The starting design is a 117-residue nanobody (VHH) that has no well-defined position on its target, an AraC-type arabinose-binding/dimerisation domain-containing protein from Actinomycetes. All structures and changes in binding described here are computed, and none has been checked by experiment.

Target sequence: MTVFHTNDRQRITAADLPDDCSVFSSGQFVIRADGTGRFDRHFHDFAEFWMVASGHGTVLVGDTEHPVGPGDIIYTAPGLAHDILDIAEELRIFWLSCDLPPGSDGAHMHRTPGDADKHLVPVRPTYPAGQRG

Starting design: DVQLVESGGGVVQPGGSLRLSCVASGYTISGNAQGWYRQAPGKEREKVAHINYKDYTWYADSAKGRFTISRDESKNTVYLQMNSLRPEDTAAYYCRAVDYEDEELYWGQGTLVTVSS

Residues are numbered sequentially along each chain, rather than by an antibody scheme.

For the E101K variant, in CDR3, predicted affinity rises relative to the starting design. The binder now settles into a pose, with Lys101 just grazing the target's Arg11 and Thr13. Removing a negative charge near Arg11 may help, but such light contact explains little. E101K is kept.

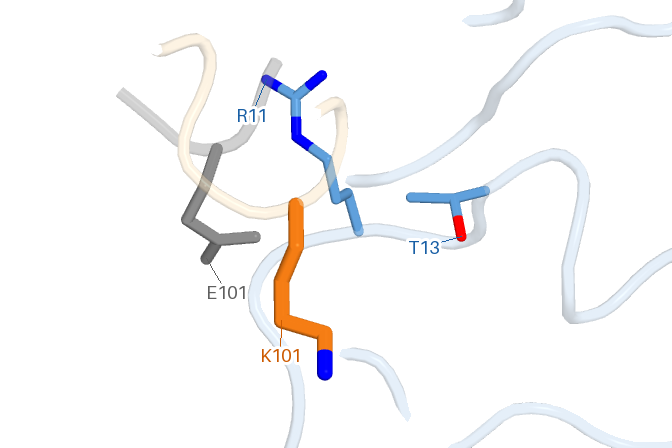
E101K beside the target's Arg11 and Thr13, with the old side chain gray, the new one orange and target residues blue. Each close-up shows one of several predicted models, with close polar atoms joined by dashes; the text follows the consensus of the predictions, so the two can differ.

With Y53L and W58Q in CDR2, modelled binding deteriorates sharply and the pose becomes uncertain. Tyr53 lies against the target's Ala14, Phe24 and Leu100, hydrogen-bonding to Asp99 and the Leu100 backbone, while Trp58 rests on the target's Pro102 and Gly103. The replacements give up both aromatic surfaces and the tyrosine hydroxyl, and either change could be responsible.

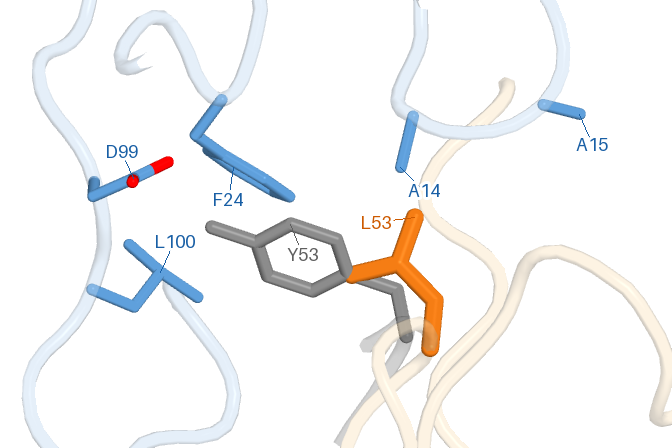
Y53L overlaid on the earlier pose, with the target's Ala14, Ala15, Phe24, Asp99 and Leu100.

The affinity of the K54H variant, in CDR2, is estimated to be far lower than that of the best design so far. Lys54 forms a salt bridge with the target's Asp99 and hydrogen-bonds to the backbone of Asp19 and Cys21. Histidine, shorter and mostly uncharged, probably cannot take over, and the binder has no reliable placement.

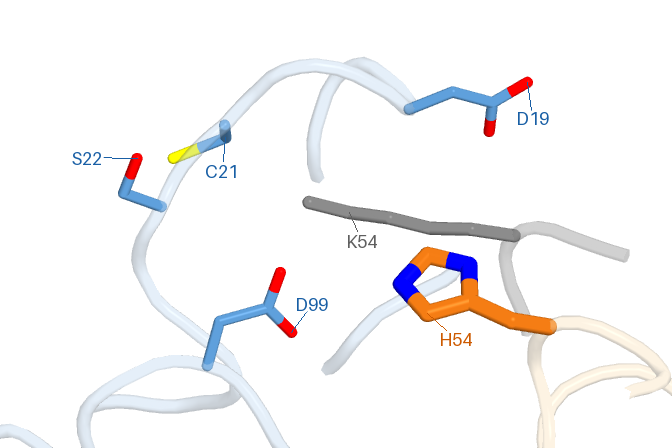
K54H with the target's Asp19, Cys21, Ser22 and Asp99.

Pairing Y53L with Y100F in CDR3 is expected to disfavour the interaction, and the pose is again unresolved. Tyr100 sits against the target's Phe24 and Leu100, and phenylalanine keeps its ring, dropping only the hydroxyl. Since both designs with Leu53 fare poorly, suspicion falls on the loss of Tyr53, although neither tests it alone.

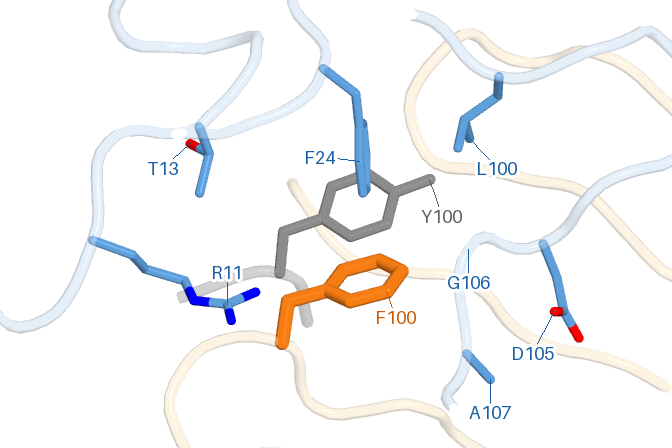
Y100F among the target's Arg11, Thr13, Phe24, Leu100, Asp105, Gly106 and Ala107.

Together, K101V and E103P in CDR3 are a large predicted loss for binding, leaving no dependable pose. Lys101 makes only glancing contact, but Glu103 lies against the target's Arg11 and forms a salt bridge with it. Proline removes that charge and restricts the loop's backbone, a plausible cause, though valine may contribute.

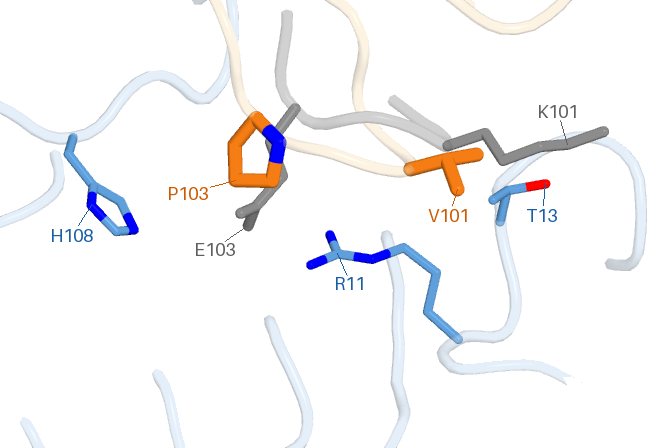
K101V and E103P near the target's Arg11, Thr13 and His108.

The design with N52I and K54R in CDR2 is computed to bind more strongly than the best design so far. Asn52 has no consistent partner, whereas Ile52 packs against the target's Asp105. Arg54 gives up lysine's links to Asp99 and Cys21, instead pairing with Asp19 and hydrogen-bonding to the backbone of Ala14, Leu17 and Pro18. Its broad guanidinium group suits such a cluster of carbonyls.

Nearby, the binder's His50 trades a hydrogen bond to Asp105 for packing, Tyr100 bonds to the Asp105 backbone, Val98 shifts from Asp105 to Ala107, and Trp58 leaves Pro102. Both mutations are carried forward.

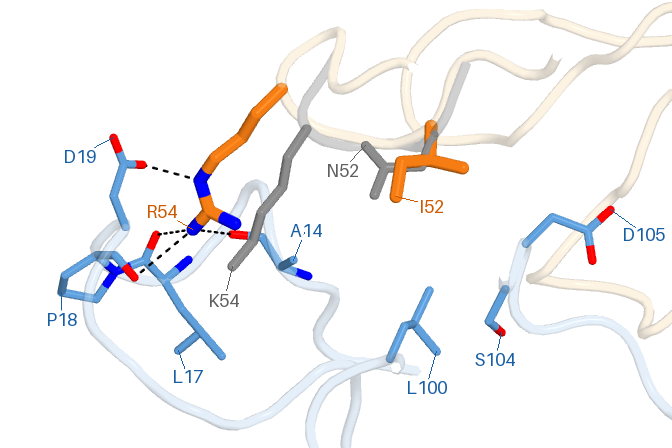
N52I and K54R, old and new binders superimposed, with the target's Ala14, Leu17, Pro18, Asp19, Leu100, Ser104 and Asp105.

For V98I in CDR3, predicted affinity stays about level. Val98 touches the target's Ala107, and the larger isoleucine also reaches Asp105. The binder's Lys47 gains a salt bridge to Asp105 and its CDR3 makes more contact with Arg11, while Tyr100 loses Gly106. The extra carbon seems tolerated without clear benefit, so Val98 stays.

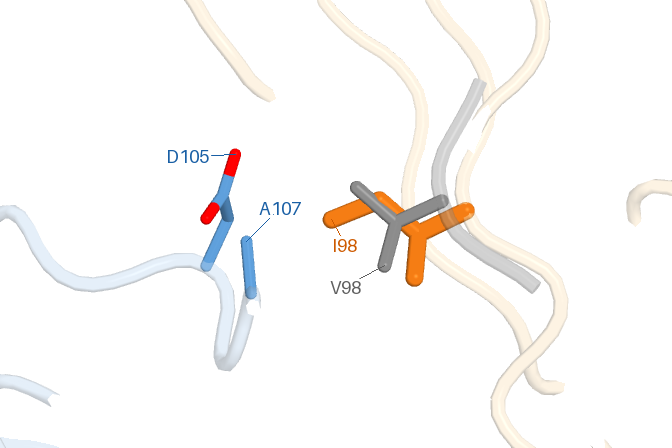
V98I next to the target's Asp105 and Ala107.

After L105G in CDR3, modelled binding deteriorates greatly and no clear pose remains. The binder's Leu105 only brushes the target's Ala107 and His108, too little to explain the result. Leucine may support the shape of the loop, which glycine would leave more flexible.

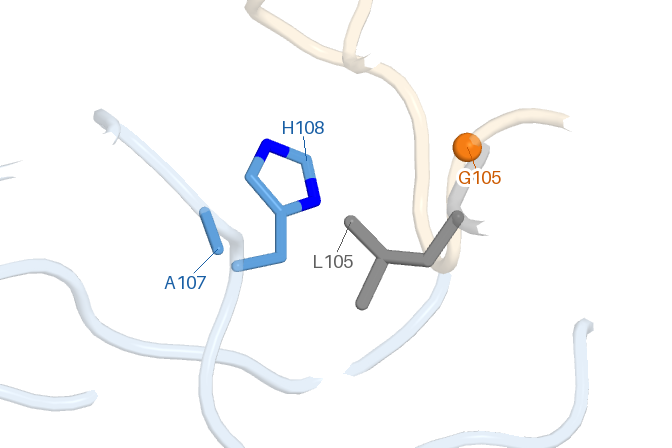
L105G beside the target's Ala107 and His108.

With Y100L and K101N, affinity is estimated to be much lower than that of the best design so far, and the placement is in doubt. Tyr100 now contacts the target's Arg11, Phe24, Asp105 and Gly106, with hydrogen bonds to Arg11 through its own backbone and to the backbone of Asp105. Leucine has neither its ring nor its hydroxyl. Lys101 merely skims Arg11, but its replacement could also matter.

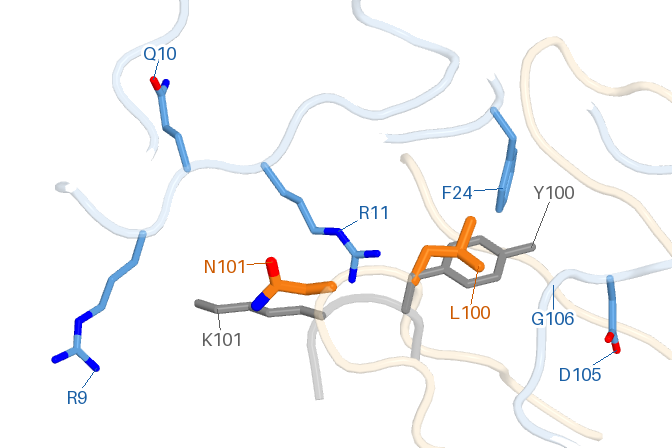
Y100L and K101N with the target's Arg9, Gln10, Arg11, Phe24, Asp105 and Gly106.

Under R54G and Y100R, the interaction is predicted to be heavily disfavoured, with no settled pose. Glycine removes the side chain that grips the target from Ala14 to Asp19. Arg100 replaces the ring on the target's Phe24 and would bring a positive charge close to Arg11. Either could account for the drop.

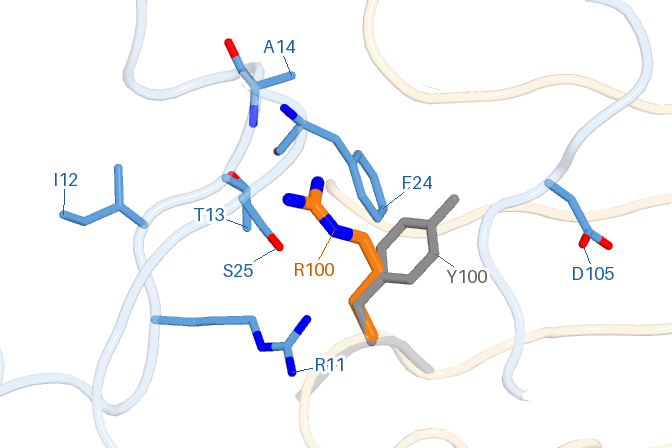
Y100R overlaid on the earlier pose, with the target's Arg11, Ile12, Thr13, Ala14, Phe24, Ser25 and Asp105.

Combining Y53M and W58K is a large loss for computed binding, and the binder's position becomes unclear. Tyr53 covers the target's Ala14, Phe24 and Leu100, and Trp58 lies over Gly103. Flexible chains may be poor substitutes for flat rings here, though the two effects cannot be separated.

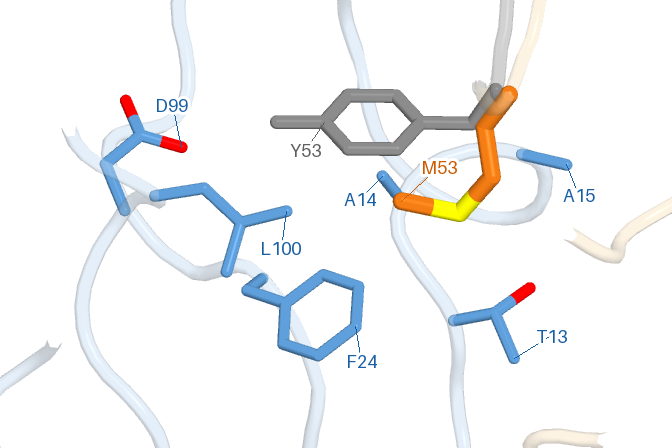
Y53M overlaid on the earlier pose, with the target's Thr13, Ala14, Ala15, Phe24, Asp99 and Leu100.

The design with E103Y and L105E is predicted to bind more weakly than the best design so far. Glu103 forms a salt bridge with the target's Arg11 and a hydrogen bond to His108. Tyr103 hydrogen-bonds to Arg11 and packs against it, Ala107 and His108, but offers no charge. Glu105 loses leucine's light touch on the target. Added packing apparently does not make up for the missing ion pair, the missing leucine or both.

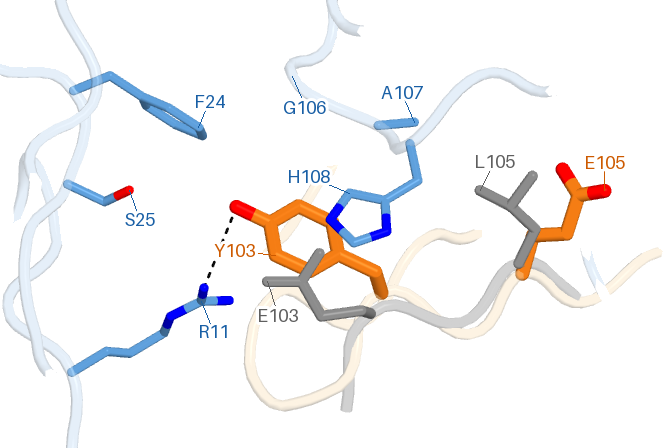
E103Y and L105E with the target's Arg11, Phe24, Ser25, Gly106, Ala107 and His108.

For I52D, predicted affinity falls. Ile52 rests against the target's Asp105, whereas Asp52 finds no lasting contact, perhaps because the like charges repel. The binder's His50, Trp58 and Val98 regain contacts they had alongside Asn52, and Arg54 loses its bonds to the target's Ala14 and Leu17. This suggests that isoleucine also helps position its neighbours.

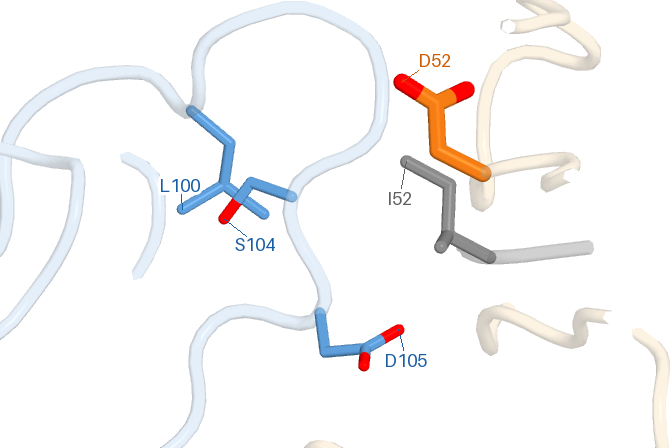
I52D near the target's Leu100, Ser104 and Asp105.

With Y56R in CDR2 and E103D in CDR3, modelled binding improves greatly. Tyr56 has no stable contact, but Arg56 forms a salt bridge with the target's Asp99 and hydrogen-bonds to the Leu100 backbone. Asp103, though shorter, keeps glutamate's contacts with Arg11 and His108. The binder's Tyr53, Arg54 and Lys101 gain hydrogen bonds to the Leu100 backbone, the Asp19 backbone and Arg11 respectively, while Tyr100 loses Gly106. Giving Asp99 a positive partner again is an appealing explanation, but neither mutation is tested alone. Both are kept.

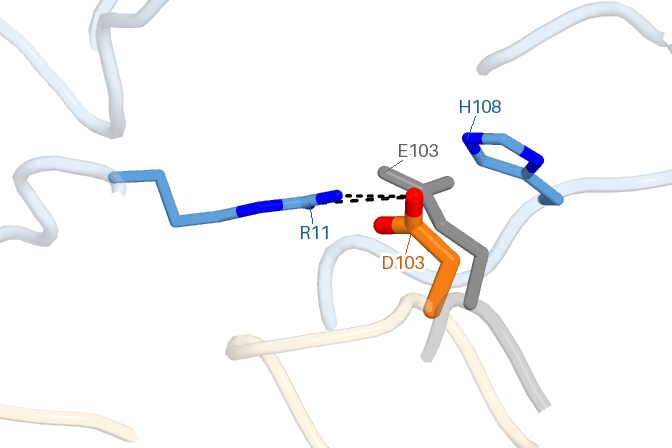
E103D with the target's Arg11 and His108.

The affinity of the variant with H50R in CDR2 and Y100R is estimated to be far below that of the best design so far, with no trustworthy pose. His50 fits against the target's Gly103, Ser104 and Asp105 and bonds to the Ser104 backbone, where arginine may be too long. Arg100 again removes the ring, which here lies on the target's Thr13 and Phe24. Their separate costs are unknown.

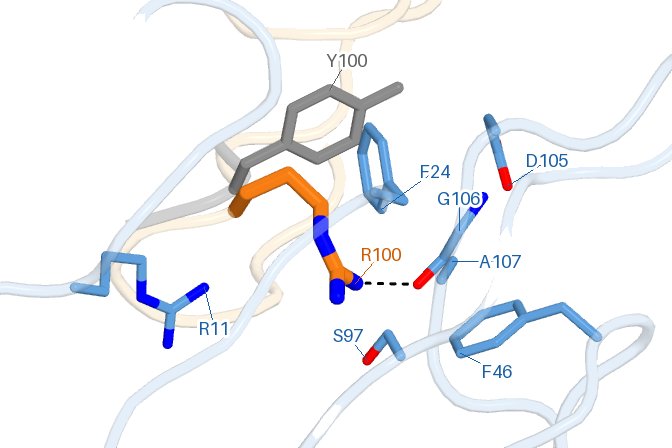
Y100R with the target's Arg11, Phe24, Phe46, Ser97, Asp105, Gly106 and Ala107.

The best design overall carries N52I, K54R, Y56R, E101K and E103D. It is predicted to bind far better than the starting design, with moderate confidence in its interface.

Final design: DVQLVESGGGVVQPGGSLRLSCVASGYTISGNAQGWYRQAPGKEREKVAHIIYRDRTWYADSAKGRFTISRDESKNTVYLQMNSLRPEDTAAYYCRAVDYKDDELYWGQGTLVTVSS

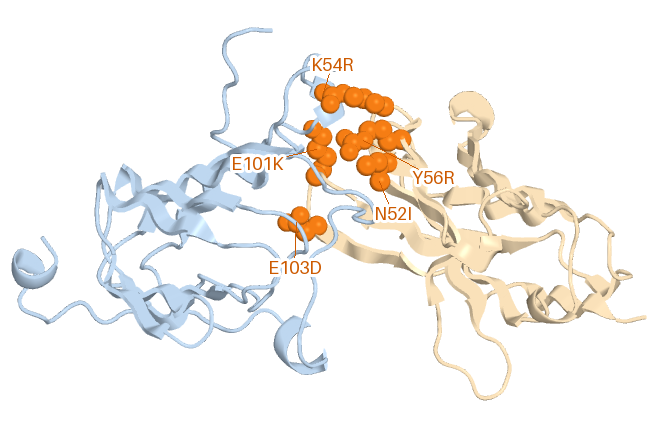
The final complex, with the target pale blue, the binder pale orange and side chains that differ from the start as orange spheres.

On this mostly loop-built site, the predictions favour matched charges around aromatic packing. The binder's Arg54 serves the target's Asp19 and nearby backbone, Arg56 serves Asp99, Arg96 pairs with Asp105, and Lys101 with Asp16. The target's Arg11 and His108 favour an acid at binder position 103, with aspartate in the best design.

The predictions also favour keeping Tyr53 and Tyr100, which share the target's Phe24 and add hydrogen bonds. Along the target loop from Gly103 to Ala107, they favour His50, Trp58, a hydrophobic Ile52, and valine or isoleucine at position 98.

The clearest things to avoid are histidine at binder position 54, aspartate at 52 and glycine at 105, each of which lowers predicted binding on its own. Replacing Tyr53, Trp58 or Tyr100, or removing the acid at 103, also looks unfavourable, although that evidence comes only from paired mutations.